Side-chain changes in a nanobody modelled against a bacterial GIY-YIG domain-containing protein

The surface this nanobody covers on its target, a bacterial GIY-YIG domain-containing protein, takes in a beta strand, the side of a neighboring helix and the C-terminal tail, mixing hydrophobic and charged side chains. Every structure and binding effect here comes from computation, not experiment.

The target sequence is: MRCFLYILKSLKDQEYYIGIAEDVEKRLKQHNAGKTFSTRSRRPFLLIYEEEHPTREAARKREMFLKSYAGVKEKRKIVNRIKNIGL

The starting nanobody is: QVQLQESGGGLVQAGGSLRLSCAASEHIFSPTDLGWFRQAPGKEREFVAAILKSDDIPYYADSVKGRFTISRDNAKRTQYLQMSSLKPEDTAVYYCAAVRRRRSGSPPKNLFYWGQGTQVTVSS

Folding the sequences together gives this model.
């Protein structure tokens, strides 16, 4: 089953959140409705990036990489590309 | 090609009010995320207010809560930012924004649209 890695921008604190989901639109709605404890206080979120992976395991590996020290440059590259279009 | 056009900016004394308008050339106001951002000289663009498609509820930056109100009129394809109790710190170029998510492609894409901006200047 395909799975997506996604990045949200918190409009409250201007920081980012990385996650994975099979249905990104549904997951974003849950975040903004306050149904996810870890993100409730940071609402609202704007979806700024998503990429598809063939499996949940592949998406998880990508998520772990982007959250790690080894992935800092790649995460910054993605975020800076989004900032260049005004966000 | 979608275009957003802001209007309603100008010079106002502290404590005054202005209403900004943002008209869209197409049907991008539903189901899209809509918002206002501002940029003061020498500063980064910052979030002001938004209505998100996920819950259709207005959200505000802490610095403007209680003073600004965002709304929309789908029939006129226009969103509004009513600004009250204006302060010199609100002086900035205000930008209307919309985010339209294209789901039919692979990978899905977000399409970001910005207006050209309208100057708001609040004098003391």
């Amino acid at each position: 089953m395909r799975c997506f890695l996604y990045i949200l921008k918190s409009l409250k604190d201007q920081e980012y959140y990385i996650g994975i989901a099979e249905d990104v639109e549904k997951r974003l709605k849950q975040h903004n409705a306050g149904k996810t404890f870890s993100t409730r206080s940071r609402r609202p979120f704007l979806l700024i990036y998503e990429e598809e992976h063939p499996t949940r395991e592949a998406a998880r590996k990508r998520e772990m990489f982007l959250k790690s020290y080894a992935g800092v440059k790649e995460k910054r590259k993605i975020v800076n590309r989004i900032k260049n279009i005004g966000l | 090609q979608v275009q957003l056009q802001e209007s309603g900016g100008g010079l106002v004394q502290a404590g005054g009010s202005l209403r900004l308008s943002c008209a869209a050339s197409e049907h991008i106001f539903s189901p899209t995320d809509l918002g206002w951002f501002r940029q003061a000289p020498g500063k980064e663009r910052e979030f002001v207010a938004a209505i998100l498609k996920s819950d259709d509820i207005p959200y505000y930056a802490d610095s403007v809560k209680g003073r600004f109100t965002i709304s929309r009129d789908n029939a006129k394809r226009t969103q509004y930012l009513q600004m009250s109790s204006l302060k010199p710190e609100d002086t900035a170029v205000y930008y209307c924004a919309a985010v339209r998510r294209r789901r039919s492609g692979s990978p899905p894409k977000n399409l970001f649209y910005w207006g050209q901006g309208t100057q708001v200047t609040v004098s003391s």

Numbering runs sequentially along each chain, with no antibody scheme. At the start, binder CDR2 sits against target K29, N32 and P44, CDR3 reaches target E25, L46 and E50, and binder F112 and W114 meet the tail. This design is the current lead until a mutant beats it.

Were the binder to take on S54D and F112Y, the predicted result would be weaker binding. In the lead, S54 in CDR2 rests on target K29 and hydrogen bonds to N32, while F112 in CDR3 lies against target I85 and L87. The mutant adds a charge at one site and a hydroxyl at the other, but it cannot be placed reliably on the target, so the cause stays open.

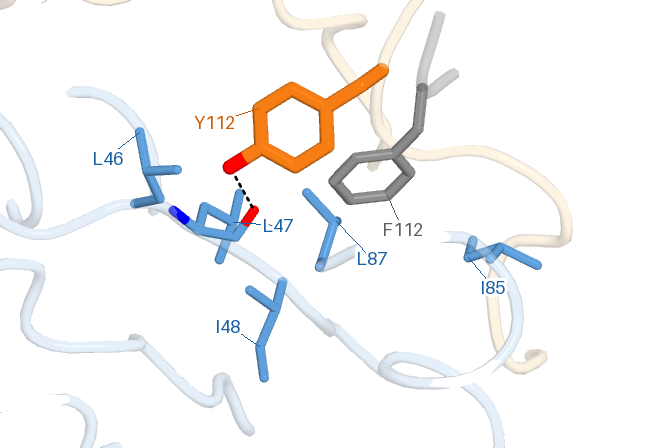
F112Y near target L46, I48, I85 and L87, with the old side chain gray, the new one orange and target residues blue. Here and below, any dashes link polar atoms that lie close in one sampled model; the text follows the consensus of the predictions, so the two can differ.

Against this target, the Y59Q, R101K mutant is modelled as a worse binder than the current lead. Y59 in CDR2 covers target P44 and hydrogen bonds to the N32 backbone, and R101 in CDR3 forms salt bridges with target E25 and E50. No dependable complex emerges, so I can only infer that glutamine lacks a useful ring or that lysine cannot match arginine's geometry.

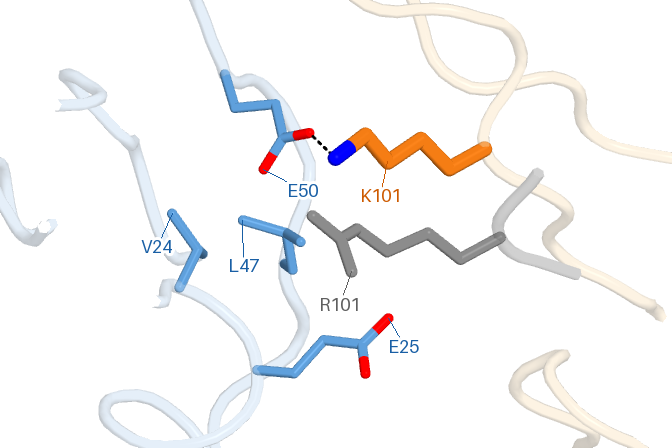
R101K with target V24, E25, L47 and E50.

The V99I, S106A mutant is expected to bind about as well as the current lead. In CDR3, I99 contacts target L46 just as valine does, and A106 gives up a glancing contact with target E52. The pose shifts, costing the binder its R101 salt bridge to target E50, its R103 bridge to E25 and its W114 contact with L87. Nothing obvious offsets those losses, and neither substitution is kept.

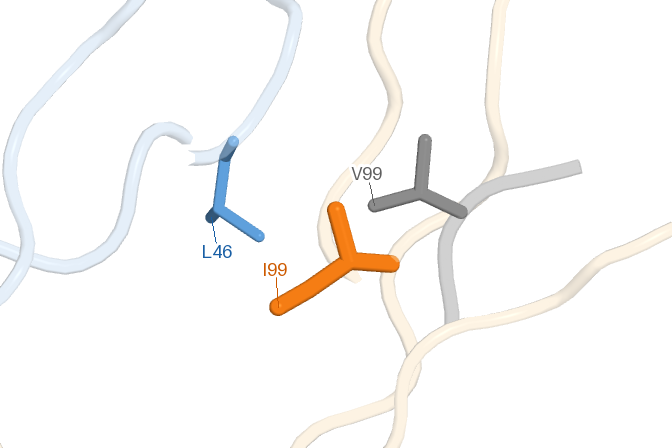
V99I beside target L46.

The P107I, P108S, N110T mutant is a much stronger binder by prediction, and becomes the current lead. Binder I107 meets target Y49, where proline has no steady partner. S108 trades packing against target F4 and E50 for a backbone-to-backbone hydrogen bond with E50. T110 keeps the bond to the target L47 backbone and adds packing and backbone pairing with I48.

As the pose adjusts, binder S106 pairs with the target E52 backbone, K109 reaches target Y49 and F112 reaches target L46, though R103 loses its bridge to E25. Proline has no backbone NH to donate, so removing it plausibly helps CDR3 lie along the target as an extra strand. The substitutions share the credit.

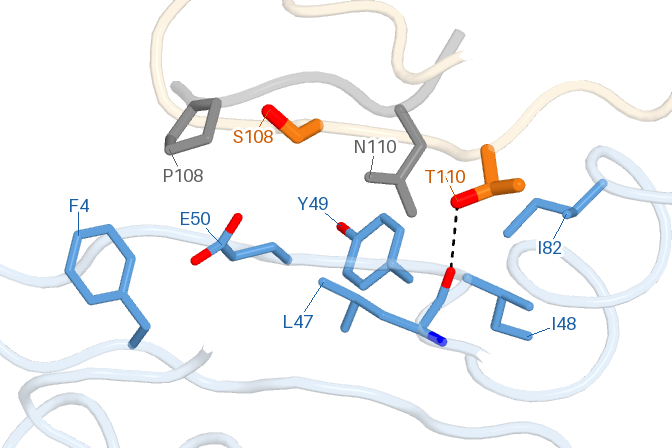
N110T and P108S with target F4, L47, I48, Y49 and E50.

Giving the binder D33Q and R101G would bring a large predicted loss of binding. D33 in CDR1 contacts target L46, and R101 now lies on target L47 while bridging to E50. The mutant has no trustworthy pose. Glycine removes both the packing and the charge and may loosen the loop, although the longer side chain at 33 could also contribute.

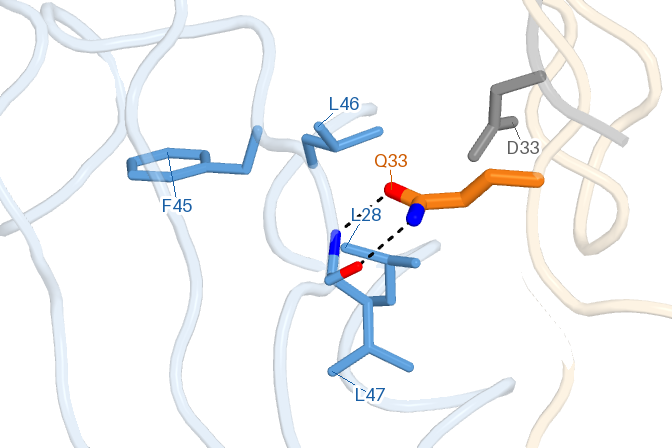
D33Q with target L28, F45, L46 and L47.

For this target, the L52E, V99L, F112N mutant is computed to be a far worse binder than the current lead. Beforehand, L52 in CDR2 sits on target P44, F112 covers target L46 and I48, and V99 has no steady contact. The new arrangement is uncertain, but putting a charge and an amide against nonpolar surface probably costs hydration with little in return.

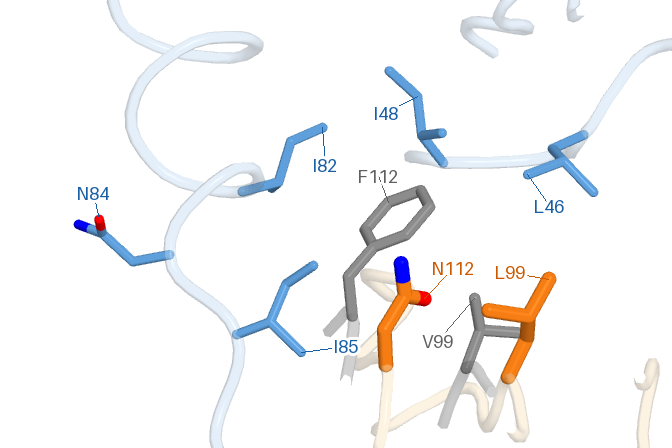
F112N and V99L with target L46, I48, I82 and I85.

The D55N, F112W mutant is expected to bind less tightly than the current lead. In CDR2, N55 drops aspartate's faint contact with target N32. Binder W112 keeps target L46 but exchanges I48 for G86, and binder K109 comes off target Y49. The larger indole may fit this hydrophobic spot poorly, though its effect cannot be separated from that of D55N.

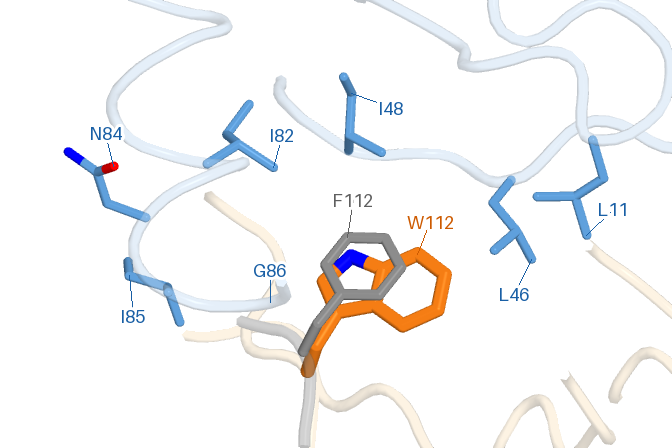
F112W with target L46, I48, I85 and G86.

The D33N mutant is a stronger predicted binder, and takes over as the current lead. N33 loses aspartate's steady contact with target L46, while framework W114 gains a hydrogen bond to the target G86 backbone. The local contacts do not explain the gain. Since the two side chains have nearly the same shape, my inference is that a neutral amide is cheaper than a carboxylate to hold near leucine.

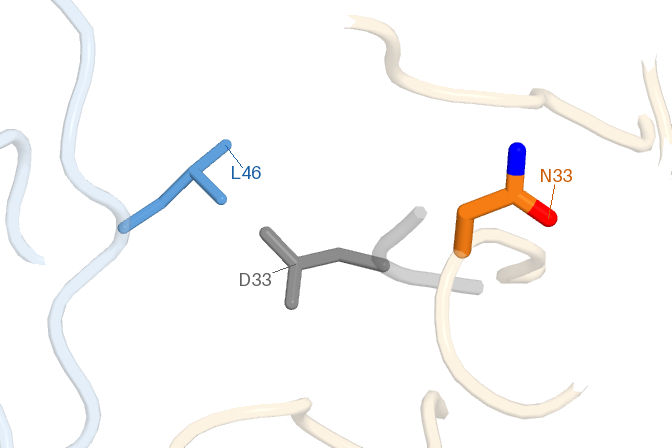
D33N beside target L46.

If the binder takes on S54V and K109Q, the modelled result is better binding, and both are carried forward. V54 gives up serine's hydrogen bond to target N32 but nestles against E25, L28 and K29 on the helix. Binder K109 lies on target Y49 close to the like-charged R81, whereas Q109 only grazes R81 and K83. Better helix packing and relief of repulsion are both plausible reasons.

Elsewhere, binder N33 meets target L46, Y59 rests on target N32 and D62 bridges to target K12. The binder also loses L52 packing with target P44, S106 pairing with E52 and I107 packing with Y49.

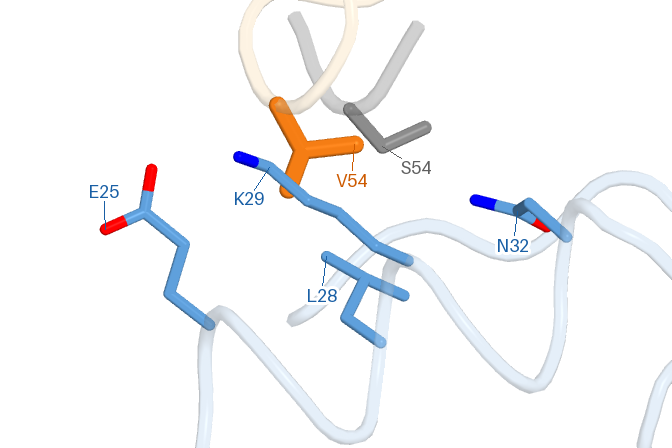
S54V with target E25, L28, K29 and N32.

Toward the target, the V54Y mutant is predicted to be a poorer binder than the current lead. Tyrosine touches the same target E25, L28 and K29, but other contacts rearrange. Binder L52, Y59 and S106 recover earlier interactions, while N33 and V99 leave target L46 and R101 leaves I48. The bulky ring may push the binder into a less favorable seat.

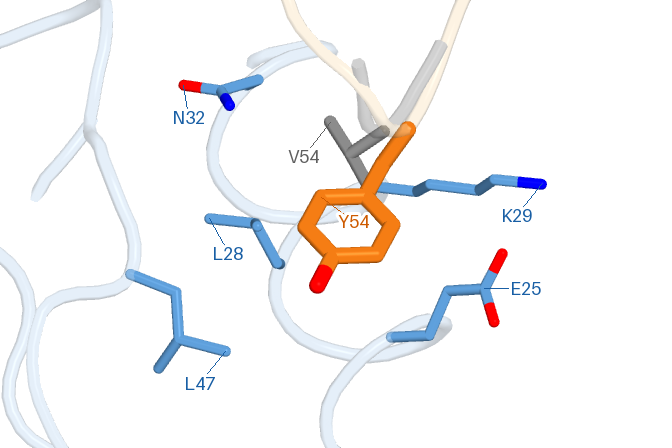
V54Y with target E25, L28, K29 and N32.

The L52S mutant should, by prediction, bind far less tightly than the current lead. Binder L52 only brushes target N32, P44, F45 and L46, and serine holds no steady contact. CDR3 regains contacts with target Y49, E50 and E52, but R101 loses target I48 and T110 loses I82 and K83. These changes hardly explain so large a drop. Perhaps leucine fills space or supports CDR2.

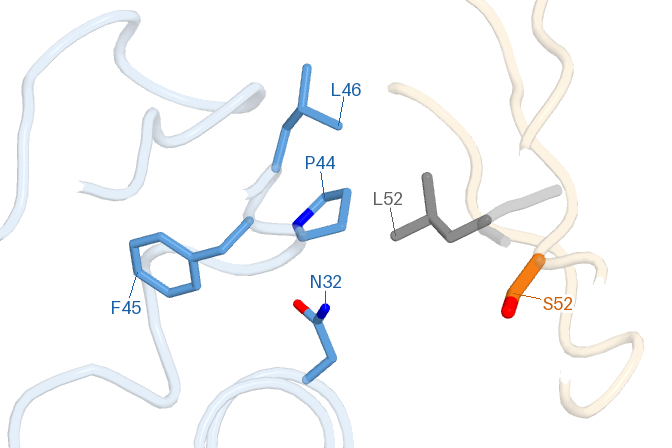
L52S with target N32, P44, F45 and L46.

The V99A, L111I mutant is a stronger binder in the model, and is the new current lead. A99 retreats to a light touch on target L46, and I111 contacts target K83 and I85 as leucine does. Binder S106 and S108 again pair with the target E52 and E50 backbones, and I107 returns to Y49, while R101 and T110 shed some contacts around target I48 and I82. The pair may work indirectly, letting CDR3 settle along the strand.

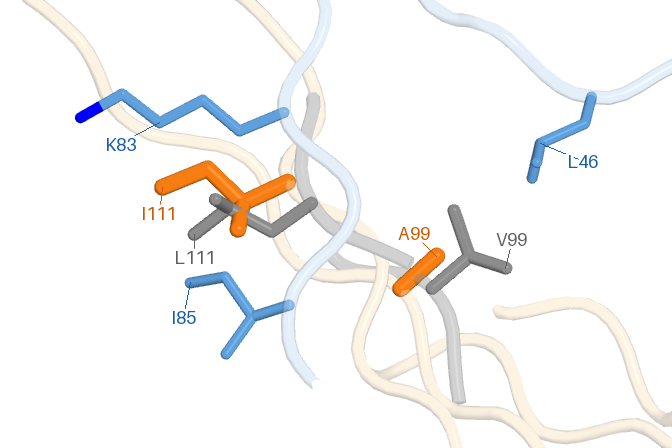
L111I and V99A with target L46, K83 and I85.

Were the binder to carry D55Y, the expected result would be a loss of affinity. Where aspartate just skims target N32, tyrosine lies against K29 and N32 and hydrogen bonds to the L28 and K29 backbones. However, binder V54 loses target E25 and L28, and Y59 swaps packing against N32 for a hydrogen bond. The new contacts seem to displace more useful ones.

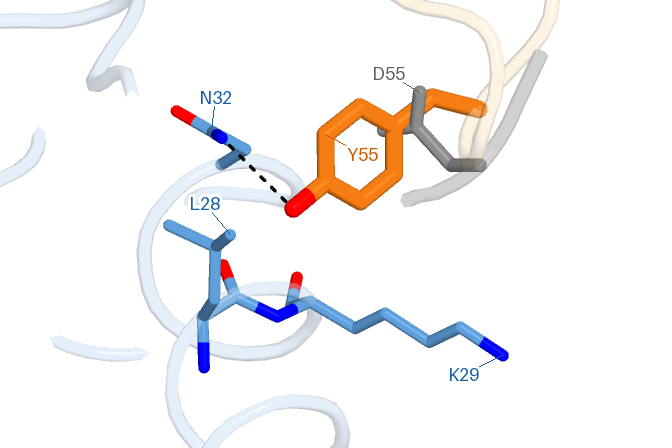
D55Y with target L28, K29 and N32.

On this target, the Y59I, R101Y, Q109Y mutant is modelled as a far worse binder than the current lead. I59 keeps target P44 but loses N32. Y101 still meets target L47 and E50, with a neutral hydrogen bond replacing the salt bridge. Q109 by now lies on target Y49 and I82, whereas Y109 makes only marginal contacts. Binder I107 gains target E51, and V54 loses L28. The missing charge pair is one suspect among several.

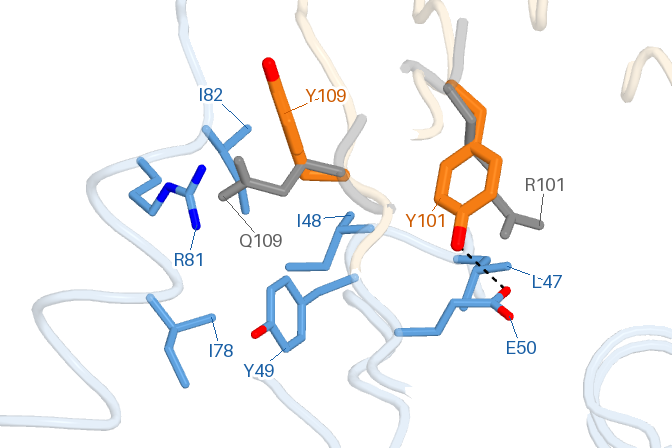
R101Y and Q109Y with target L47, Y49, E50, R81 and I82.

The Y59T, F112I mutant is expected to hold the target less tightly than the current lead. T59 retains only target P44. I112 keeps target L46 and the backbone bonds to K83 and I85, but no longer reaches I48, I82 or N84. Binder V54 leaves the helix, although F37, L52 and K53 gain contacts with target L11, P44 and E25, respectively. The smaller side chains probably cover too little surface.

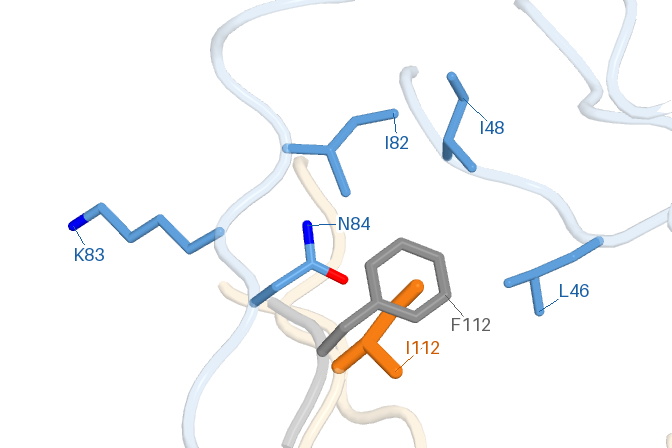
F112I with target L46, I48, I82, K83 and N84.

The L52M, D55E, I111V mutant is a weaker predicted binder than the current lead. M52 firms up a light contact with target P44, E55 reaches a salt bridge with target K29, and V111 keeps target K83 and I85. Binder Y59, A99 and R101 gain contacts too, including an R101 bridge to target E25. Yet V54 again loses target E25 and L28, which may outweigh these gains.

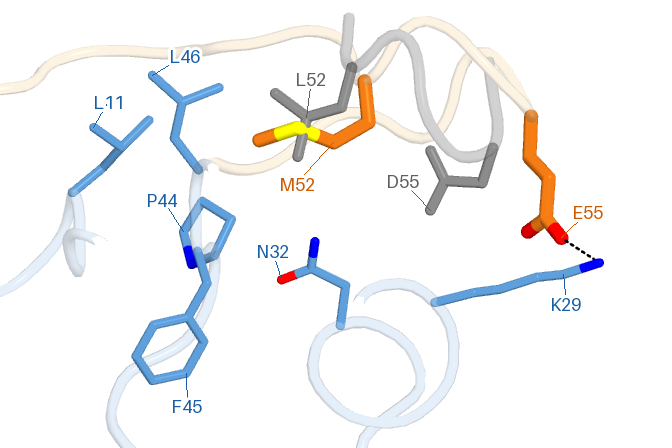
L52M and D55E with target K29, N32, P44 and L46.

The best design overall carries D33N, S54V, V99A, P107I, P108S, K109Q, N110T and L111I. It is predicted to bind far better than the starting nanobody, with a confidently modelled interface.

Its sequence is: QVQLQESGGGLVQAGGSLRLSCAASEHIFSPTNLGWFRQAPGKEREFVAAILKVDDIPYYADSVKGRFTISRDNAKRTQYLQMSSLKPEDTAVYYCAAARRRRSGSISQTIFYWGQGTQVTVSS

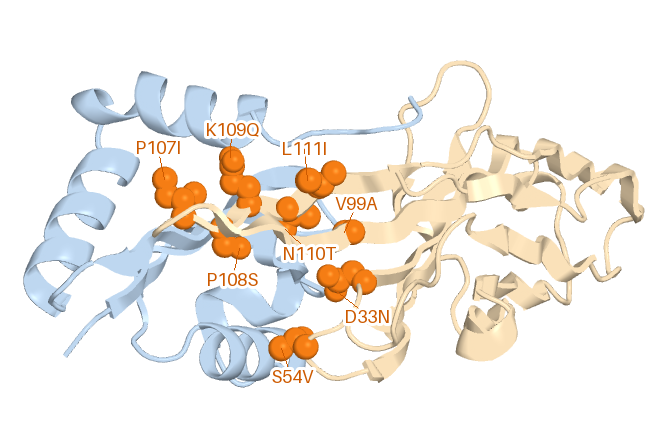
The final complex, with the target pale blue, the binder pale orange and side chains that differ from the start as orange spheres.

The predictions favor a CDR3 that pairs its backbone with the target: binder S106, S108 and T110 with target E52, E50 and I48, continuing through F112 and framework W114 to target K83 and I85. Along this stretch they favor isoleucine and serine over the prolines at 107 and 108, neutral glutamine at 109, beta-branched residues at 110 and 111, and phenylalanine at 112 against target L46, I48 and I82. Nearby, a small residue suffices at binder 99, and arginine at 101 suits target E50. These preferences come from combined substitutions, so each is tentative.

Outside CDR3, the predictions favor neutral asparagine at binder 33, leucine at 52, compact valine at 54 against the helix, aspartate at 55, and tyrosine at 59 over target N32 and P44. They argue against polar replacements at 52, bulky rings at 54 or 55, and extra hydrogen bonds or salt bridges that come at the expense of V54 packing.